# Designing a nanobody against a Paenibacillaceae glyoxalase family protein

The target is a glyoxalase/bleomycin resistance/extradiol dioxygenase family protein from Paenibacillaceae.

Target sequence: MAEFYPMPMFVKLNVRDLEKSVKWYREAVGFEAVFVMQGMAHLRGAKYQDVMLLAGGAADEEKGIGVVINFSTDDIESLADQARNAKAEIVEGPVIRPWNAKELVIQDIDGYIITFSAPIDIHKKFDEAIDGIR

Starting nanobody, numbered sequentially along the chain: QVQLVESGGGSVQAGGSLRLSCAASGYTSSIRLVAWFRQAPGKGDERVAVIHTVVGGTNYADSVKGRFTISQDNAKNTVYLQMNSLKPEDTALYYCASGRYGGGPGEYGNWGQGTQVTVSS

Predicted structure:
């Protein structure tokens, strides 16, 4: 029996300038526009890594407070090089974390924090990774 | 409004160290980034270090990597720049700035008055 996979969760982000954000996501982190219409762009980085950008929200409000968007990647060093070449604001990393992950933390041009993480040991289970830090 | 006050500048011989402080007051909970910029005579502004005050991440200009360290003490609303192995080329007016988005000087909304650092041969 085939398993039902509902549409993966994705985020919708209010942005100050839709065209600049579409360009930034493409150049800095490799998210390509899948569908664009007036006031909206739907972006995709990898399978199941979708971000929707929405123009014209409360543009003067602080954005992304209390939320960090996290994506997995299988090549964090190449992603870091891409972000550096695009002069993205890399907040931290690539840096090794104690939970079996190397992480790259980037701030987008509206202040949203995005973390990309890659496993260090792909054979280590989550419970094994956190046993040494509790 | 956020107010920023730098301190810790002065004169030092090459190879020496200085620690700069950037004390913030006012609406400090709105600060996401604090950066140190410097301006040497006859040169443009250079961002030498930045810290994200919420997630704690840091970045440095290539010219200072390994010699300068930016850090924060959130209990004191203060950001520090530890400058080691100073060179005459580090002579500049150092000033801190705060903002949300990062990037060049125009992206920062609050600025300190600056503190002079002079490194002699």
């Amino acid at each position: 029996m085939a398993e039902f996979y509902p549409m993966p969760m994705f985020v919708k982000l209010n942005v100050r300038d839709l065209e600049k954000s579409v360009k930034w996501y493409r150049e800095a982190v490799g998210f390509e526009a899948v569908f664009v219409m007036q006031g909206m762009a739907h972006l995709r980085g990898a399978k199941y890594q979708d971000v929707m950008l929405l123009a014209g929200g409360a543009a003067d409000e602080e954005k992304g407070i209390g939320v960090v968007i996290n994506f997995s990647t299988d090549d964090i060093e190449s992603l870091a090089d891409q972000a550096r070449n695009a002069k993205a604001e890399i907040v931290e990393g690539p840096v090794i974390r104690p939970w079996n992950a190397k992480e790259l933390v980037i701030q987008d041009i509206d202040g949203y924090i995005i973390t990309f993480s890659a496993p260090i040991d792909i054979h280590k289970k989550f419970d094994e990774a956190i046993d040494g830090i509790r | 409004q956020v107010q920023l006050v730098e301190s810790g500048g002065g004169s030092v011989q090459a190879g020496g160290s200085l620690r700069l402080s950037c004390a913030a007051s006012g609406y400090t909970s709105s600060i996401r980034l604090v950066a140190w910029f410097r301006q040497a005579p006859g040169k443009g502004d250079e961002r030498v270090a930045v810290i994200h005050t919420v997630v704690g991440g840091t970045n440095y200009a290539d010219s200072v990597k390994g010699r300068f360290t930016i850090s924060q003490d959130n209990a004191k609303n203060t950001v520090y720049l530890q400058m080691n192995s100073l060179k005459p080329e580090d002579t500049a007016l150092y000033y801190c700035a705060s903002g949300r988005y990062g990037g060049g000087p125009g992206e920062y909304g609050n600025w300190g008055q600056g503190t002079q650092v002079t490194v002699s041969s």

Every structure and change in binding described here comes from a computational model judging predicted interfaces, and none is measured.

## The CDR3 and CDR2 loops

What does G104Y do to the starting design, where the binder's Gly104, in CDR3, has no lasting contact with the target? Predicted affinity decreases. The model cannot place this variant with confidence, so there are no contacts to explain why.

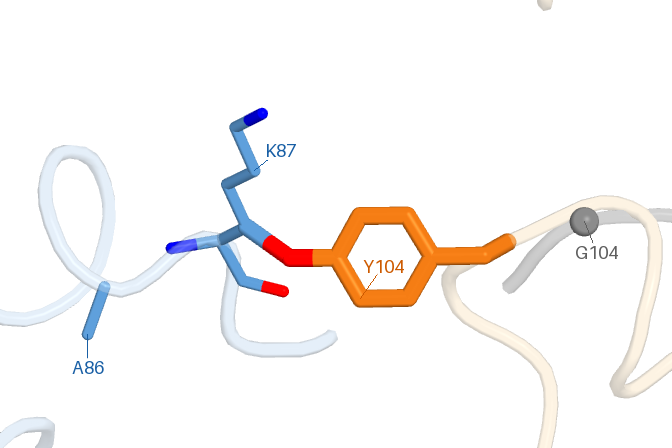
G104Y beside the target's Ala86 and Lys87, with the old side chain in gray, the new one in orange and target residues in blue. Only one of the repeated predictions is pictured each time, with dashes for its possible hydrogen bonds; the text follows the consensus of the predictions, so the two can differ.

How does T58I/Y101A fare? The binder's Thr58, in CDR2, shares a backbone hydrogen bond with the target's Val91. Tyr101, in CDR3, lies against the target's Arg16, Asp110 and Gly111 and bonds through its backbone to Gln107. The pair is expected to hurt, and no reliable pose emerges. Losing the ring's broad surface is a plausible cause, but the two edits cannot be separated.

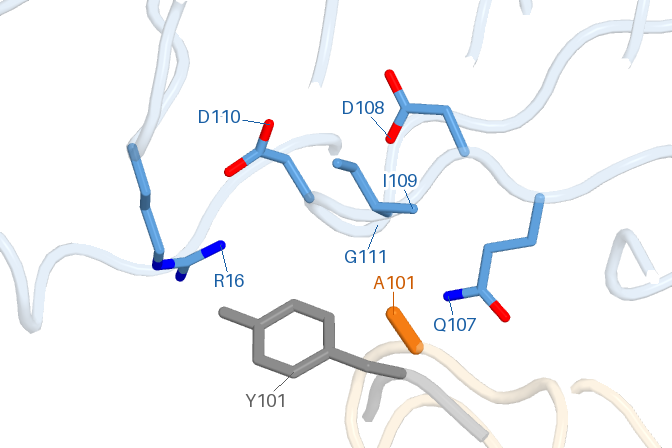
Y101A among the target's Arg16, Gln107, Asp110 and Gly111.

What about P105A, at a CDR3 proline with no regular partner on the target? Predicted affinity is about the same, and the edit is not kept. Alanine generally allows a backbone more freedom than proline, but the pose is too uncertain to show any consequence.

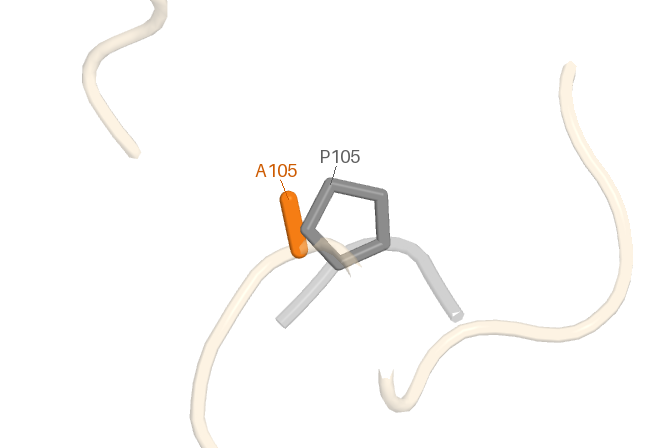
P105A, with no target residue near enough to be drawn.

And if the design is V55I/P105A? The binder's Val55, in CDR2, only grazes the target's Val91, while Pro105 is out of contact. Predicted affinity increases, and this becomes the working design. Ile55 rests on the target's Val91 and Ile113, and the binder's Leu33 now meets the target's Glu89. Ala105 has no stable contact. Since P105A alone made little difference, the likely source is isoleucine's extra carbon reaching a hydrophobic patch, though the edits may cooperate.

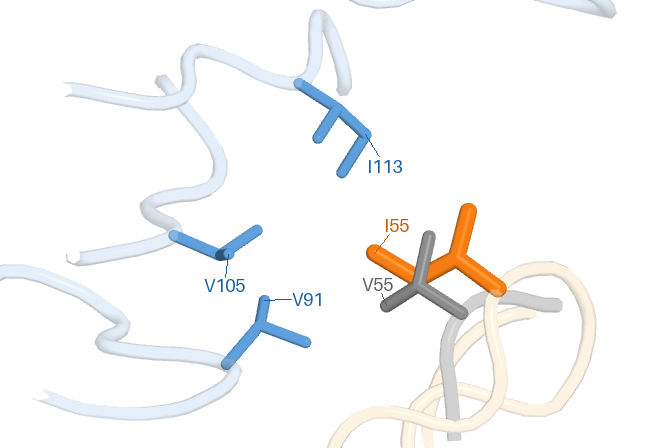
V55I facing the target's Val91, Val105 and Ile113.

What happens when H52D/T58D puts two acids into CDR2? The binder's His52 covers the target's Val91 and Ile113 and hydrogen-bonds to Gln107, while Thr58 pairs with the Val91 backbone. Predicted affinity decreases sharply. No trustworthy pose results, but carboxylates are costly to bury and probably suit this hydrophobic patch poorly.

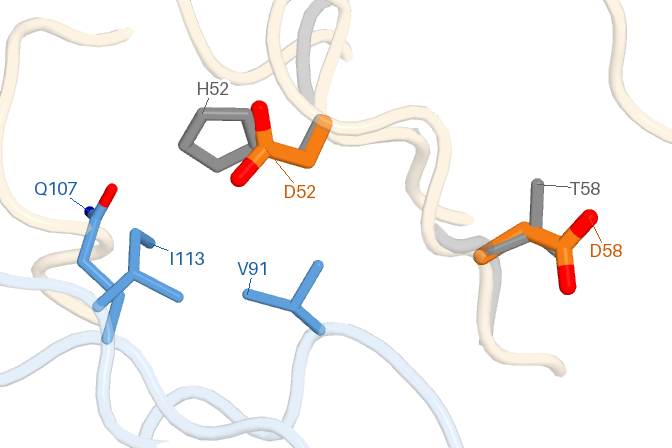
H52D/T58D laid onto the earlier pose, near the target's Val91, Gln107 and Ile113.

What does G104Y do in the working design, which carries V55I/P105A and still has no lasting contact at Gly104? Here it is expected to help, and it is kept. Tyr104 settles against the target's helix residue Trp24 and loop residue Ile109, nonpolar partners that suit a ring.

Other contacts shift too. The binder's Asn59 leans on the target's Ile90, Tyr101 hydrogen-bonds to the target's Arg16, and the Gly102 backbone replaces that of Arg100 in bonding to the target's Gln107. The binder's Gly103 loses its bond to the target's Glu89. Why does the outcome differ from before? Perhaps the neighboring Ala105 lets the loop accommodate the ring, or Ile55 steadies the pose.

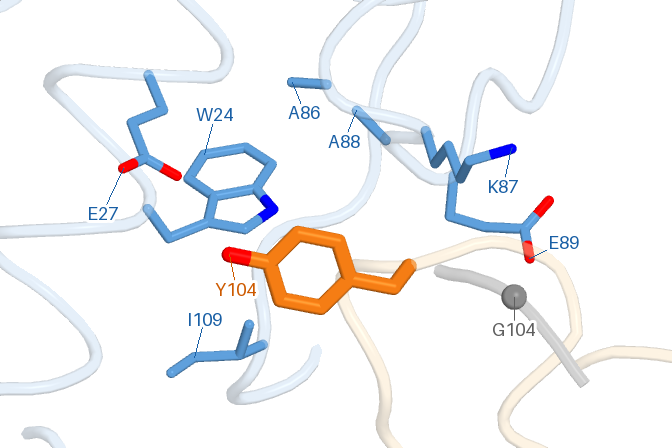
G104Y with the old binder laid onto the new pose, near the target's Trp24, Glu89 and Ile109.

## Polar contacts from CDR1 and CDR3

What follows from R32H/Y108T? The binder's Arg32, in CDR1, forms a salt bridge with the target's Glu62, and Tyr108, in CDR3, hydrogen-bonds to the target's Glu89. A large drop in affinity is predicted, with no dependable pose. Both replacements are shorter, and histidine is mostly uncharged, so both links to the target's acids may be lost.

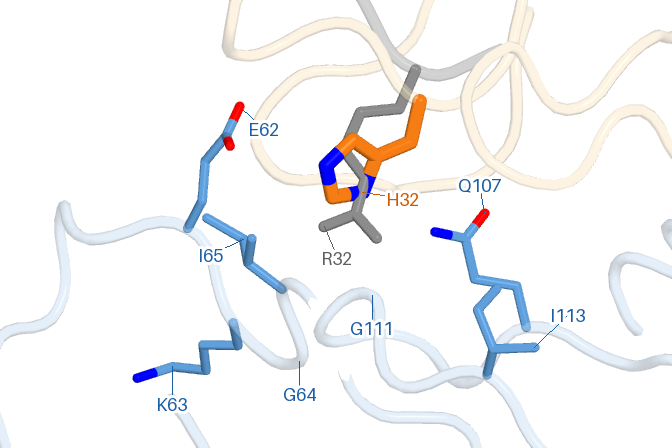
R32H near the target's Glu62, Lys63 and Ile65.

How does Y101L compare, given that the binder's Tyr101 both lies against and hydrogen-bonds to the target's Arg16? It is expected to hurt. Leu101 only brushes the target's Arg16, Gln107, Ile109 and Asp110. A flat ring with a hydroxyl seems a better partner for arginine than a branched hydrocarbon.

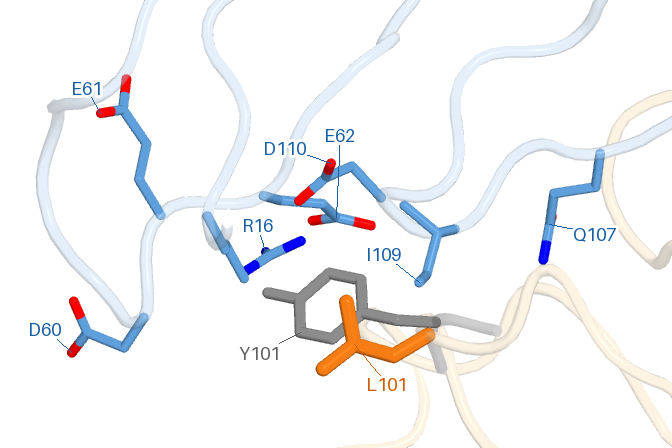
Y101L near the target's Arg16, Gln107, Ile109 and Asp110.

What does R32L do at the binder arginine that pairs with the target's Glu62? Predicted affinity decreases. Leu32 finds no lasting partner, and because this edit stands alone, it gives more direct evidence that the salt bridge is worth having.

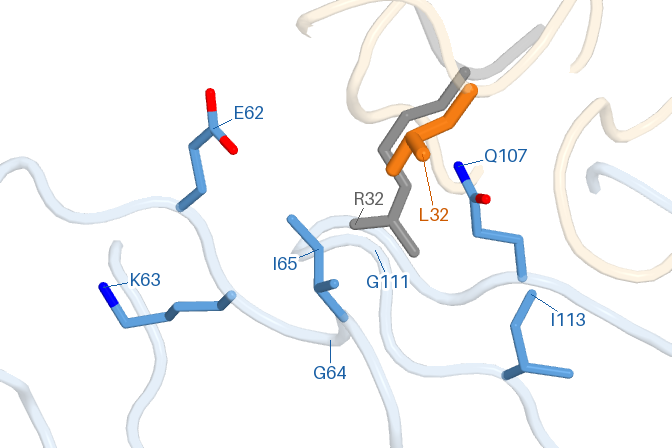
R32L near the target's Glu62, Lys63 and Ile65.

## Around the target's Glu89 and Gln107

What comes of G99K, at a CDR3 glycine that makes no consistent contact? Predicted affinity increases greatly, and the lysine joins the working design. Lys99 runs alongside the target's Glu89 and forms a salt bridge with it, so both its length and its charge appear useful. The gain comes even though Tyr101 loses its hydrogen bond to the target's Arg16 and Tyr104 slips off the target's Ile109.

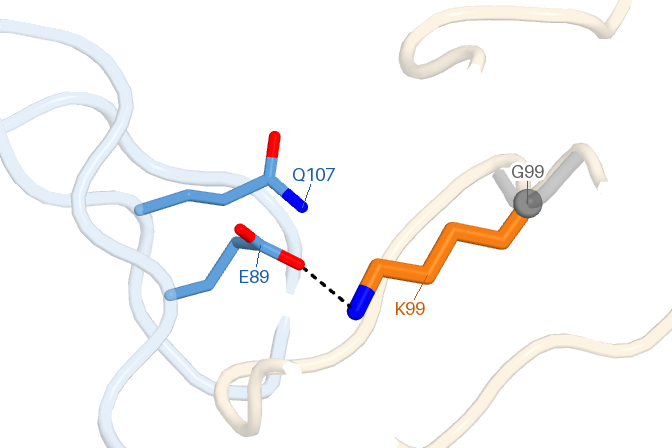
G99K beside the target's Glu89 and Gln107.

How about L33N/E107D? The binder's Leu33, in CDR1, sits against the target's Glu89 and Gln107, while the binder's Glu107, in CDR3, has no regular contact. Together the edits are expected to help, and both carry forward. Asn33 hydrogen-bonds to the target's Gln107, and an amide may fit these polar surroundings better than leucine. Asp107 lies near the like-charged Glu89 of the target, which does not explain a gain. Neither edit is tested alone.

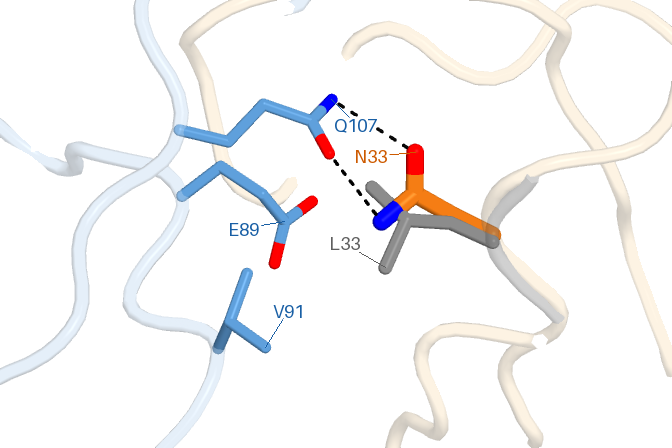
L33N near the target's Glu89, Val91 and Gln107.

## The CDR3 turn and its neighboring loops

What is the effect of G103L? In the working design, the binder's Gly103 uses its backbone to hydrogen-bond to the target's Trp24 and to the Glu89 backbone. Predicted affinity falls steeply. Leu103 bonds to the backbone of the target's Ile109 instead, while the binder's Gly102 loses its bonds to the target's Gln107 and Ile109. New contacts, including a salt bridge from Arg100 to the target's Glu62, do not compensate. The turn probably needs glycine's small size or flexibility.

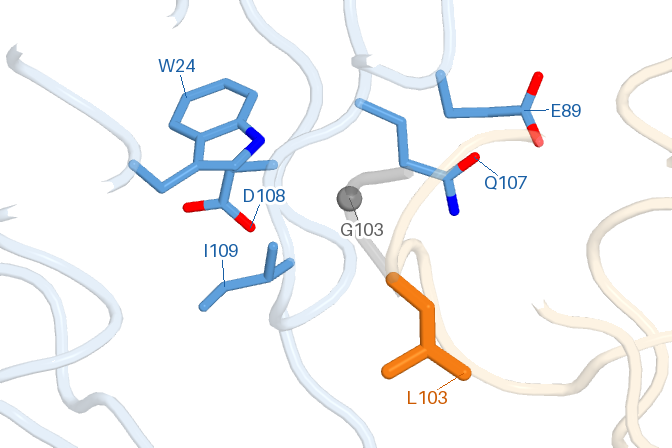
G103L among the target's Trp24, Glu89, Gln107 and Ile109.

Where does N33E/H52I lead, when the binder's Asn33 bonds to the target's Gln107 and His52 rests on the target's Val91? The pair is expected to hurt badly, and the model finds no convincing pose. Glu33 could be repelled by the target's Glu89, or isoleucine could fit poorly where a flat ring sat. Either or both may be responsible.

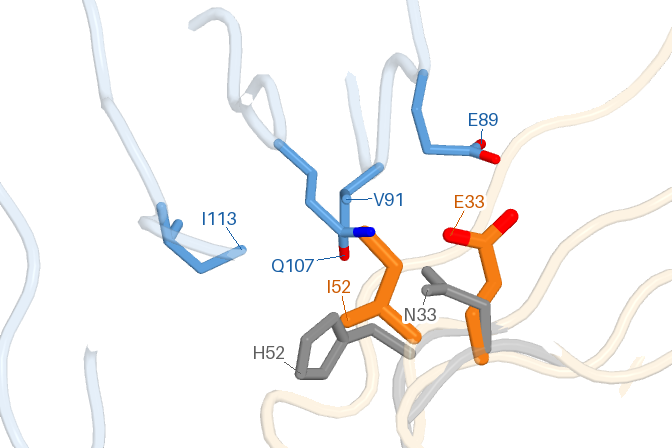
N33E/H52I laid onto the earlier pose, near the target's Glu89, Val91, Gln107 and Ile113.

What does Y104R do to a position whose ring, in the working design, lies against the target's Trp24 and Ile109? There is a large decrease in predicted affinity. Arg104 ends up near the target's positive Lys87, and the binder's Gly102 again loses its bonds to the target's Gln107 and Ile109. Trading nonpolar packing for charge repulsion likely unsettles the turn.

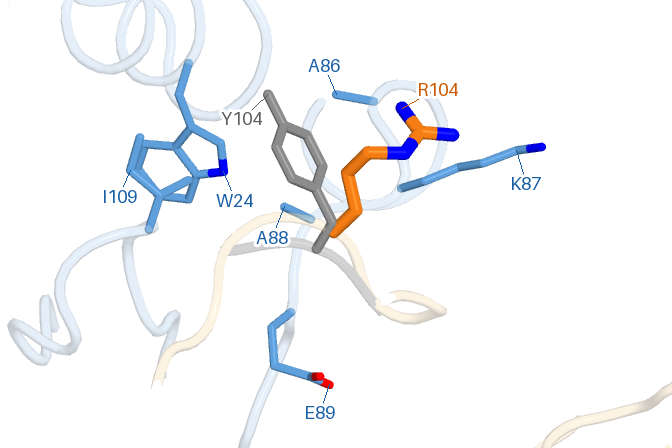
Y104R near the target's Trp24, Lys87 and Ile109.

How does R32Y/G103V turn out? The binder's Arg32 holds the target's Glu62, and the Gly103 backbone bonds to the target's Trp24 and Glu89. Predicted affinity decreases markedly, and no pose is credible. This agrees with the single edits at both positions, since tyrosine removes the charge and valine probably crowds the turn.

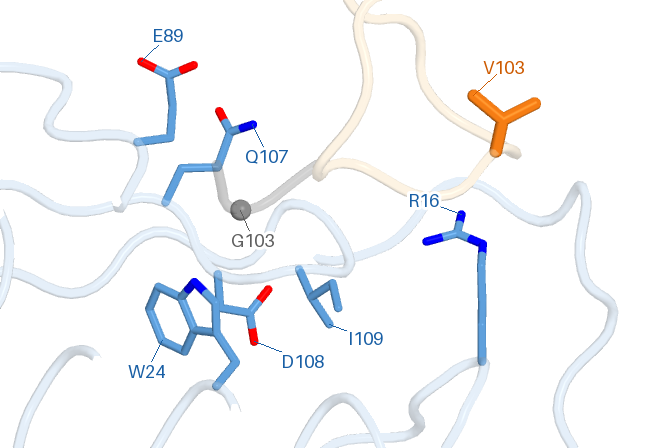
G103V laid onto the earlier pose, near the target's Trp24, Glu89 and Ile109.

What about S30A/Y108N, where the binder's Ser30, in CDR1, just skims the target's Glu62 and Tyr108 bonds to the target's Glu89? This design is expected to hurt. Ala30 keeps the faint contact, but Asn108 has no stable partner, and Asn59 stops leaning on the target's Ile90. A new salt bridge from Arg100 to the target's Glu62 does not offset this. Asparagine's shorter reach is the likelier cause, though it is not isolated.

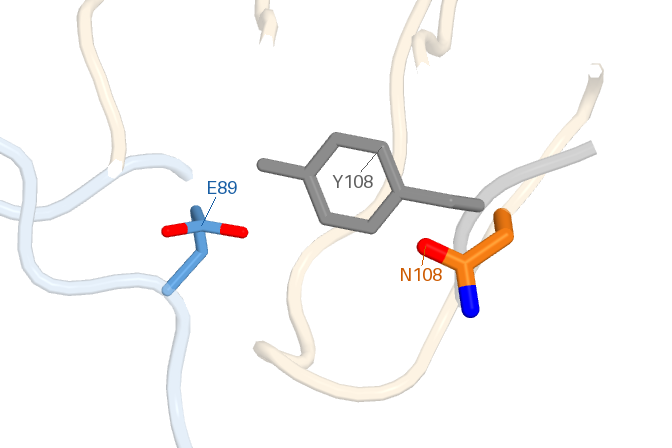
Y108N beside the target's Glu89.

## What this target wants

The best design carries L33N/V55I/G99K/G104Y/P105A/E107D. Its interface is modelled confidently, and its predicted affinity is far above that of the start.

Its sequence: QVQLVESGGGSVQAGGSLRLSCAASGYTSSIRNVAWFRQAPGKGDERVAVIHTVIGGTNYADSVKGRFTISQDNAKNTVYLQMNSLKPEDTALYYCASKRYGGYAGDYGNWGQGTQVTVSS

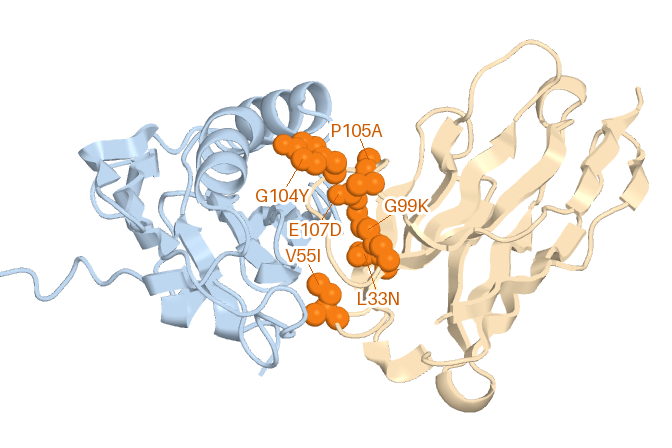
The whole complex, with the target in pale blue, the binder in pale orange and the side chains changed from the start as orange spheres.

The predictions favor positive side chains facing the target's acids. The binder's Lys99 and framework Arg47 pair with Glu89, joined by a hydrogen bond from Tyr108, while Arg32 pairs with Glu62. At binder position 33, they favor a neutral amide that bonds to the target's Gln107, though that evidence comes from a paired edit.

On the target's Val91 and Ile113, the preference is for hydrophobic cover from the binder's Ile55, with His52 alongside. The binder's Thr58 and Asn59 hold the target's backbone at Val91 and Ile90.

In CDR3, the predictions favor tyrosine at 101 against the target's Arg16, and tyrosine at 104 against Trp24 and Ile109, the latter only with V55I/P105A present. Between them, the binder's Gly102 and Gly103 lay their backbone against the target, and Ala105 bonds to the backbone of the target's Lys87.

They disfavor bulk at binder position 103, arginine at 104, losing the charge at 32 and losing the ring at 101. Less certainly, since the edits come in pairs, they disfavor acids at 33, 52 and 58 and shorter side chains at 108.